The target was the iron-sulfur cluster assembly protein CyaY from Sutterellaceae.

Target sequence: MNQTLFIEKAEALLRKVEDSDALSMADADRSGNVLTIEFDSGEQIVINIQTPTEQVWLASRVTGGFHFSWDGEAWKDSDGEDFWSVLGRAASQLSGETVTFE

Starting nanobody, numbered sequentially along its chain: EVQLVESGGGVVQPGGSLRLSCAASGFTLSDYDMSWVRQAPGKGPEWVSSILSVIGFPMYADSVKGRFTISRDNSKNTLYLQMNSLRPEDTALYYCAKDTGDYEDALRSSQGTLVTVSS

Predicted starting complex, target first:
Amino acid sequence: MNQTLFIEKAEALLRKVEDSDALSMADADRSGNVLTIEFDSGEQIVINIQTPTEQVWLASRVTGGFHFSWDGEAWKDSDGEDFWSVLGRAASQLSGETVTFE
Amino acid sequence: EVQLVESGGGVVQPGGSLRLSCAASGFTLSDYDMSWVRQAPGKGPEWVSSILSVIGFPMYADSVKGRFTISRDNSKNTLYLQMNSLRPEDTALYYCAKDTGDYEDALRSSQGTLVTVSS
């Protein structure tokens, strides 16, 4: 994937996360390539556009770190886990509510 | 002035270990995402590992996961890379980078430390 296309898809992904009703219990704050989702406990999910590797990174204390690549249809990590599935798992653990996307 | 000085490289046999250090000056290391990047002869820069500033979390390229450990000592303003189970394909000049935006700038900003894995 060329870098311009990567940036377009990664930006679109972060906008979808920011606009998601499923995360209404948390505060999303975007600064450049970094999106931080903060829960009432003060715990955070950090989502970062990583242009040199053409990846989107997701990190939290409860799930650890993931790096996702666009496979032509979805953002997947090397184990085949989908970005939205990992985000939902992290948000569910940090909020204490069931958070699912799609 | 921002400076990054890498050290700890050397020649080791396959399966060996090395610990790289990156001494930072001119900025507080923990305020930034920090990365290790390597460049083998004739290849472009390859990301190895990062430690994220926001939550201090380590990230690894798939090729080094389970073998390498990134860490930092904020009191010494120093970044580390512990490399275990080294392979010939790990042979490269290793650089540390401040932020993750442009690895070519990191290569221009520091000398790197050479790791050679050879029998």

Every structure and effect described here was predicted, and none was measured.

## Mutant 1: L52R and T100S

Binder L52 lay against target W57, and binder T100 hydrogen-bonded to target Q50. What L52R and T100S did was sharply reduce predicted binding. No reliable complex emerged, perhaps because arginine put a charge into a nonpolar contact. The starting design remained the running best.

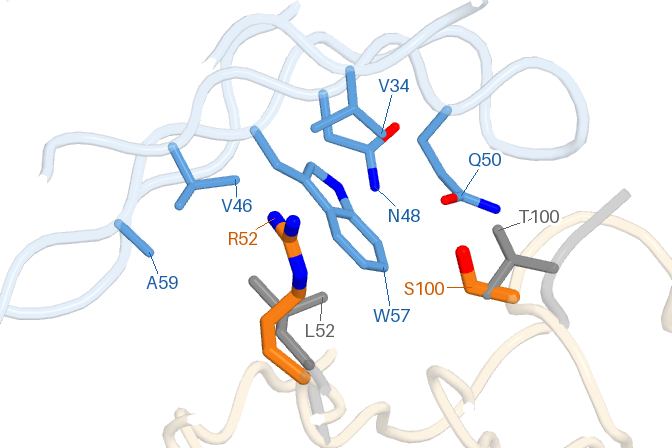
L52R and T100S overlaid on the earlier pose, with old side chains gray, new ones orange and target residues, including Q50 and W57, blue. These views use one predicted model apiece and draw its polar contacts as dashes; only those that persist from model to model count as bonds in the text.

## Mutant 2: F57R and Y103K

Binder F57 covered target A59, G64 and G65, while binder Y103 met target P52. Calculations indicated that F57R and Y103K strongly disfavored complex formation. The binder's placement became uncertain; flexible cations may have been poor substitutes for rings on these uncharged surfaces.

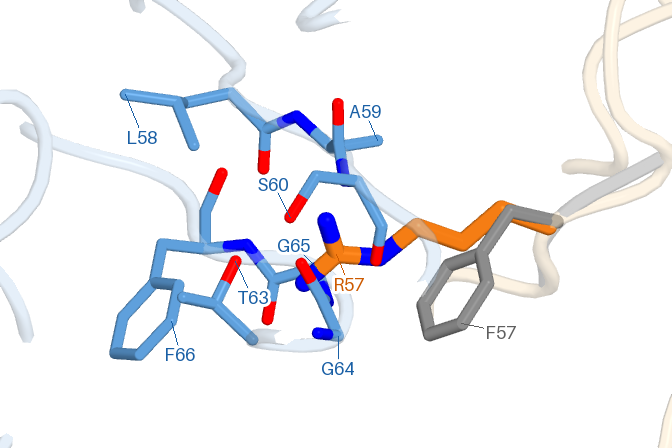
F57R overlaid on the earlier pose, near target A59, G64 and G65.

## Mutant 3: L52F and I55F

Binder L52 and I55 touched target W57 and A59, respectively. Our reading of L52F and I55F was a large loss in expected affinity. The model found no convincing fit, suggesting that at least one ring was too bulky.

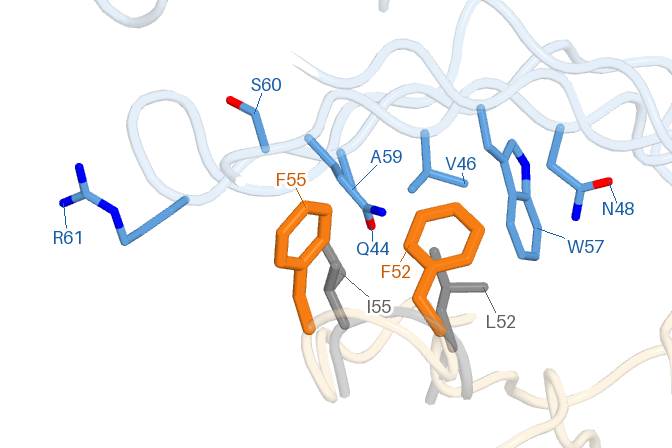
L52F and I55F near target W57 and A59.

## Mutant 4: D33S and M59L

Binder D33 grazed target N48, whereas binder M59 spanned target W57, G65, F66 and H67. The effect of D33S and M59L was much weaker predicted binding, with no dependable pose. Branched leucine may have lacked methionine's reach and flexibility.

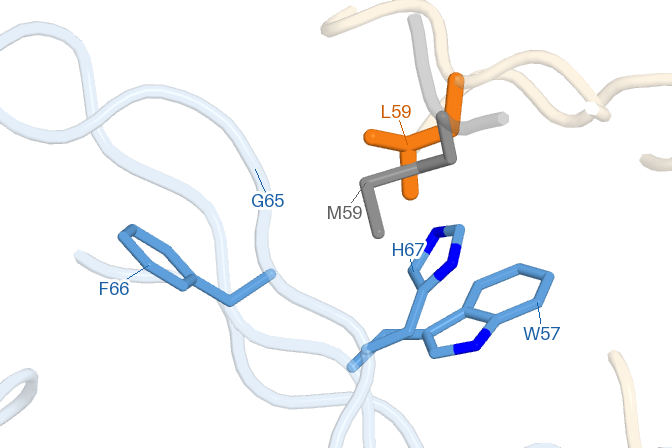
M59L near target W57, G65, F66 and H67.

## Mutant 5: M59V and Y103N

M59V shortened the binder side chain running from target W57 to H67, and Y103N removed the ring beside target P52. Calculations indicated that the pair strongly disfavored association. No clear arrangement resulted, plausibly because both changes gave up nonpolar surface.

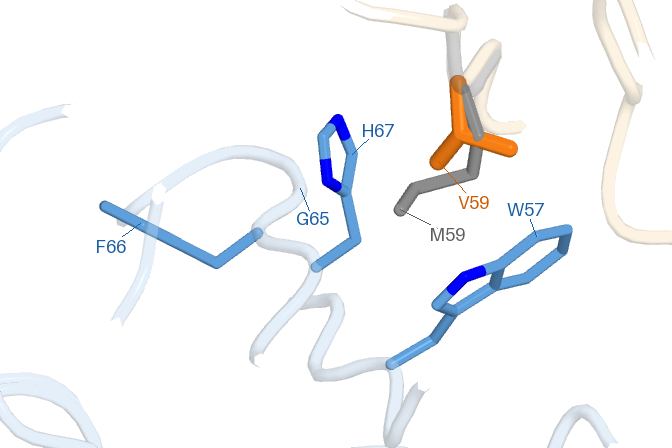
M59V overlaid on the earlier pose, near target W57 and H67.

## Mutant 6: T100N and Y103R

Binder T100 and Y103 contacted target Q50 and P52, respectively. We read T100N and Y103R as a steep drop in predicted affinity. The binder could not be placed reliably, possibly because it had lost the aromatic face that suits proline.

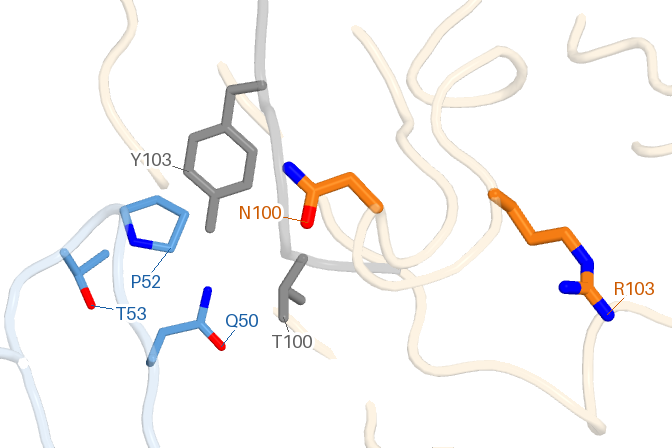
T100N and Y103R overlaid on the earlier pose, near target Q50, P52 and T53.

## Mutant 7: V54I and G56D

Binder V54 rested on target V46, and binder G56 had no steady partner. What V54I and G56D did was boost predicted binding, and this mutant became the running best.

Binder I54 reached target V34, while binder D56 brushed target R61. That arginine also gained a hydrogen bond to the backbone of binder I55, although binder T100 stopped packing against target Q50. Longer nonpolar reach, charge attraction or both may have helped.

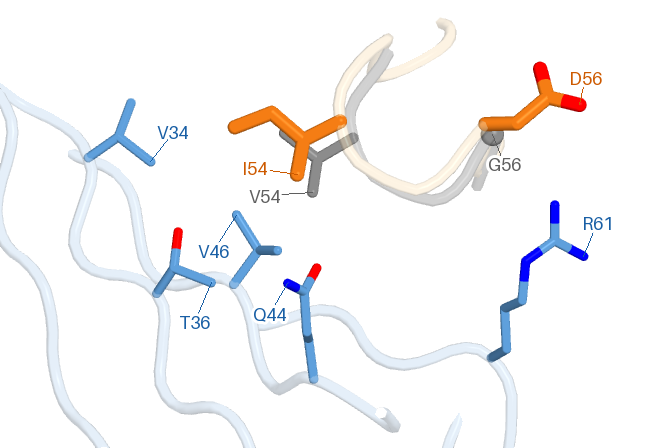
V54I and G56D near target V34, V46 and R61.

## Mutant 8: F57V and T100F

Binder F57 still covered target A59, G64 and G65, and binder T100 retained its hydrogen bond to target Q50. Calculations indicated that F57V and T100F strongly favored complex formation, and both were carried forward.

Binder V57 kept target A59 and G64, while binder F100 spread over target Q50, P52, T53 and W57. Binder M59 regained contact with target F66, and the backbone bond to target R61 disappeared. Valine may have allowed closer seating, or the new ring may have added useful packing.

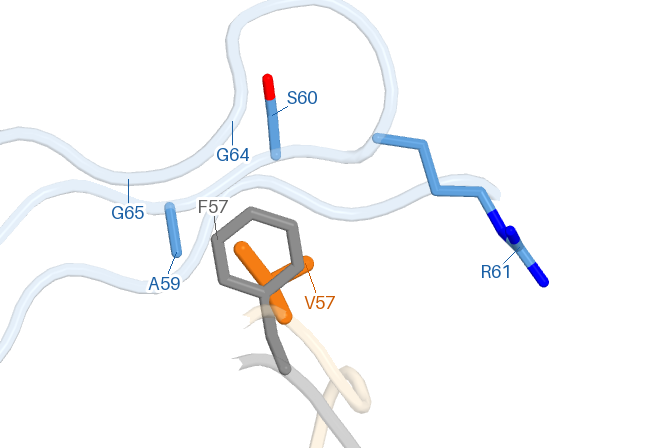
F57V near target A59, G64 and G65.

## Mutant 9: I54W and V57L

Binder I54 now lay on target V46, and binder V57 on target A59 and G64. Our reading of I54W and V57L was a large loss in computed affinity.

Binder W54 touched target Q44, V46 and A59, but its neighbor I55 lost those same partners, and binder L57 kept only target G64. Tryptophan appeared to have gained its contacts by displacing an existing side chain.

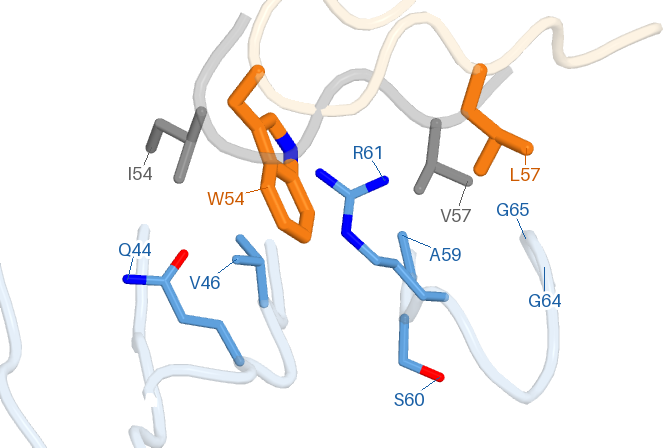
I54W and V57L near target Q44, V46, A59 and G64.

## Mutant 10: M59Q and G101I

Binder M59 spanned target W57 and G65 through H67, while binder G101 skimmed target P52. In essence, M59Q and G101I left predicted binding as it was, and neither was kept.

Binder Q59 lay against target W57 and hydrogen-bonded to target H67; binder I101 still only skimmed the proline. Binder Y60 lost its backbone bond to target H67, and binder I55 and F100 lost target Q44 and Q50, respectively. Unbranched glutamine perhaps mimicked methionine, its new bond offsetting the losses.

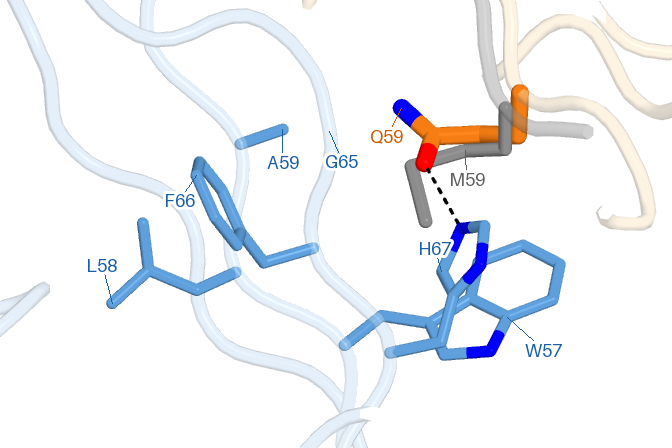
M59Q near target W57 and H67.

## Mutant 11: S50R and G101R

Binder S50 sat against target W57, and binder G101 lightly touched target P52. Calculations indicated that S50R and G101R strongly disfavored the complex. No trustworthy pose remained, possibly because arginine overfilled the space that serine had occupied.

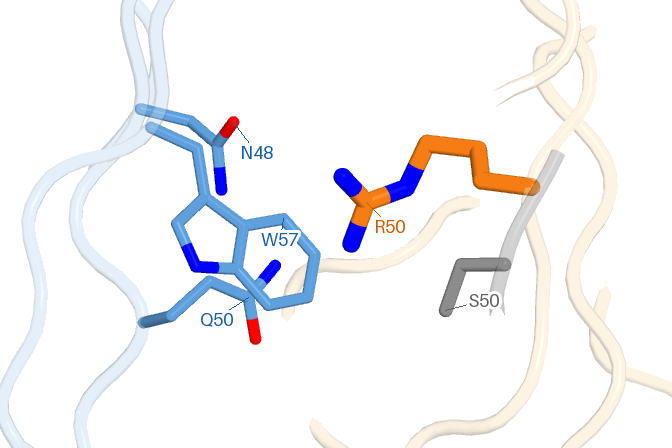
S50R near target N48, Q50 and W57.

## Mutant 12: S50K and G101A

S50K and G101A altered the same binder positions, beside target W57 and P52. We read the pair as a severe loss in predicted affinity.

Binder K50 still touched target W57, but binder L52 and F100 no longer did. Binder M59 lost target H67, and binder A101 had no stable contact. The long lysine probably pushed its neighbors off the tryptophan.

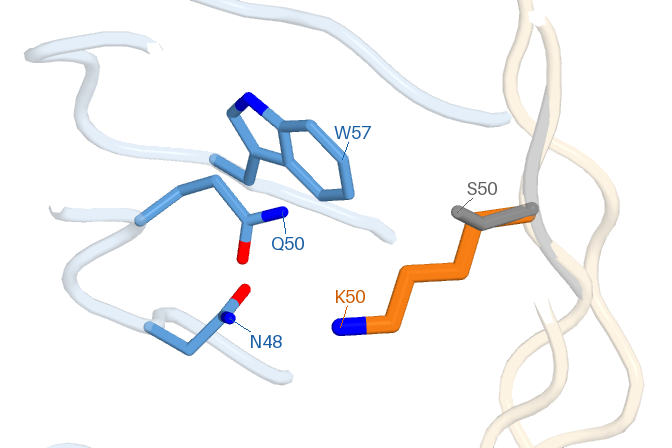
S50K near target N48, Q50 and W57.

## Mutant 13: P58Q and M59W

Binder P58 grazed target G65, part of the patch covered by binder M59. What P58Q and M59W did was greatly reduce predicted binding. The complex was poorly defined; tryptophan may have been too wide, or removing proline may have loosened the backbone.

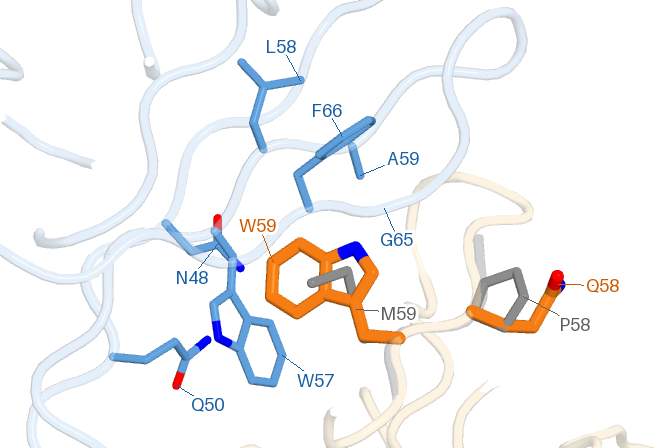
P58Q and M59W overlaid on the earlier pose, near target W57, G65 and F66.

## Mutant 14: I55V and F100T

Binder I55 contacted target Q44, V46, A59 and S60, and binder F100 covered target Q50, P52, T53 and W57. Calculations indicated that I55V and F100T favored complex formation, giving a new running best.

Binder V55 kept all its partners except target S60, which binder V57 picked up. The restored T100 made no steady contact. The smaller valine may have helped its loop settle, but the contacts did not explain why losing the ring was tolerated.

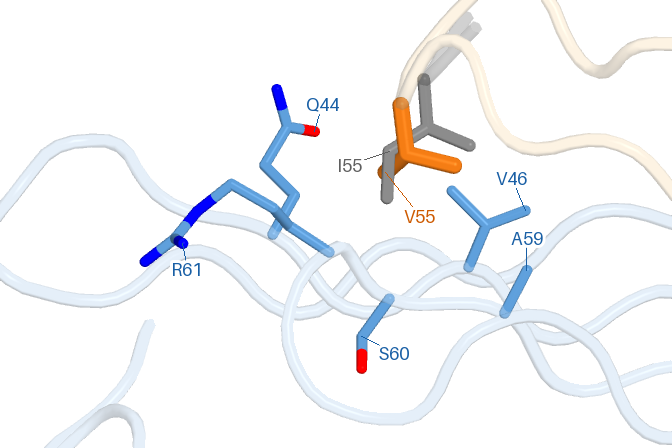
I55V near target Q44, V46, A59 and S60.

## Mutant 15: V55F and V57F

Binder V55 and V57 together covered target Q44, V46, A59, S60 and G64. Our reading of V55F and V57F was a large loss in expected affinity.

Binder F55 met target V46 and R61, binder F57 met target A59, G64 and G65, and binder M59 lost target F66. The rings probably propped the loop away from the target's sheet.

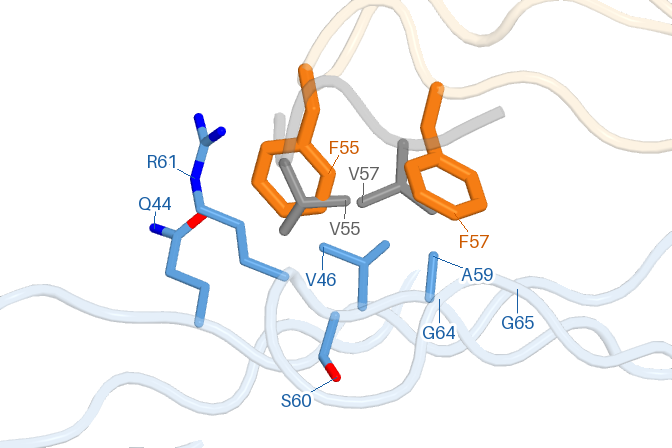
V55F and V57F near target V46, A59, R61 and G65.

## Mutant 16: D33S and S50H

Binder D33 just reached target N48, and binder S50 adjoined target W57. The effect of D33S and S50H was far weaker predicted binding, without a credible pose. Crowding at the tryptophan was again plausible, although D33S could also have contributed.

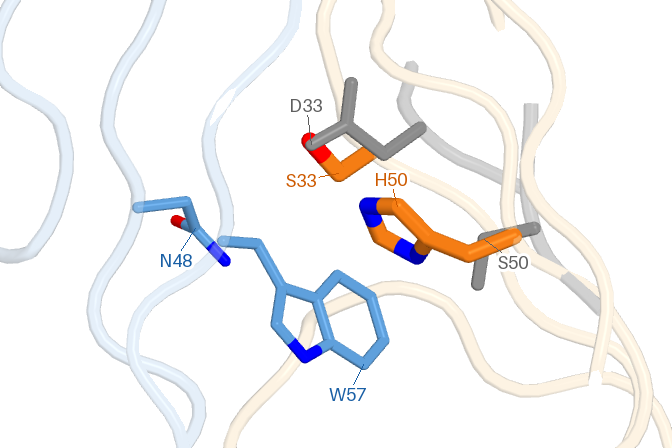
D33S and S50H near target N48 and W57.

## Mutant 17: S50E and I54Y

Binder S50 touched target W57, while binder I54 now rested on target T36 and V46. Calculations indicated that S50E and I54Y strongly disfavored association. The binder's position was unresolved; a buried carboxylate or an oversized ring could have been responsible.

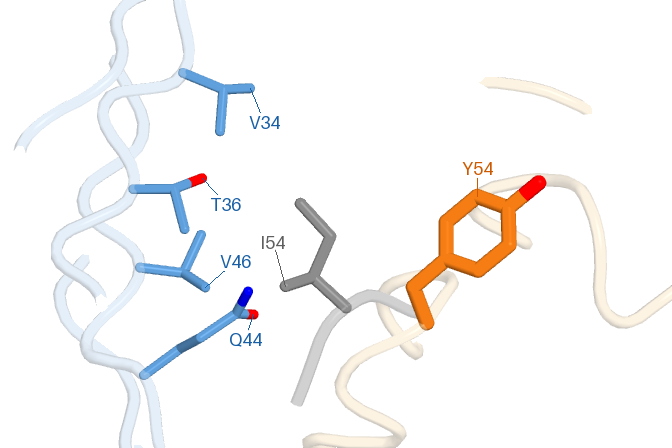
I54Y near target V34, T36, Q44 and V46.

## What the predictions favored

Mutant 14 was the best design overall, with far better predicted binding than the start. It carried V54I, I55V, G56D and F57V, with position 100 back at threonine.

Final sequence: EVQLVESGGGVVQPGGSLRLSCAASGFTLSDYDMSWVRQAPGKGPEWVSSILSIVDVPMYADSVKGRFTISRDNSKNTLYLQMNSLRPEDTALYYCAKDTGDYEDALRSSQGTLVTVSS

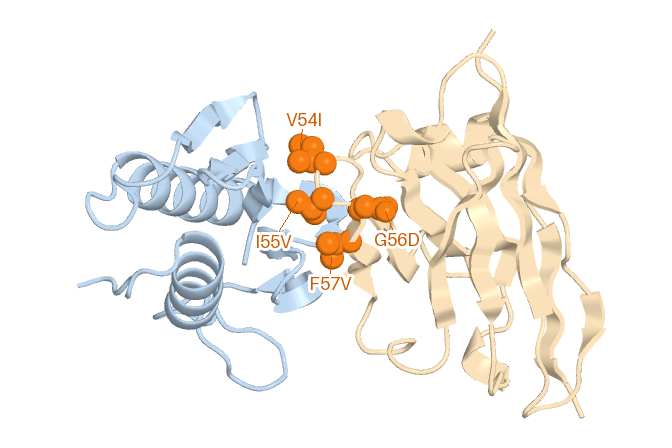
The final complex, with the target pale blue, the binder pale orange and side chains differing from the start as orange spheres.

The confidently modelled interface centered on target W57, surrounded by binder W47, S50, L52 and M59. Binder W47 also met target T53 and H67, while the binder's Y60 backbone and D62 hydrogen-bonded to target H67 and S78, respectively. Binder positions 47, 60 and 62 were never varied, and because all changes came in pairs, preferences elsewhere remained inferences.

The predictions favored compact, branched side chains against the target's sheet: binder I54 on target T36 and V46, and binder V55 and V57 around target A59, with aspartate between them at 56. They also favored a small serine at binder position 50, leucine at 52, a long unbranched residue at 59 and tyrosine at 103 against target P52. Position 100 needed no steady contact. The changes to avoid in the binder were large or charged residues at 50, aromatic or charged ones at 52, aromatic bulk at 54, 55 and 57, branching or a large ring at 59, and loss of the ring at 103.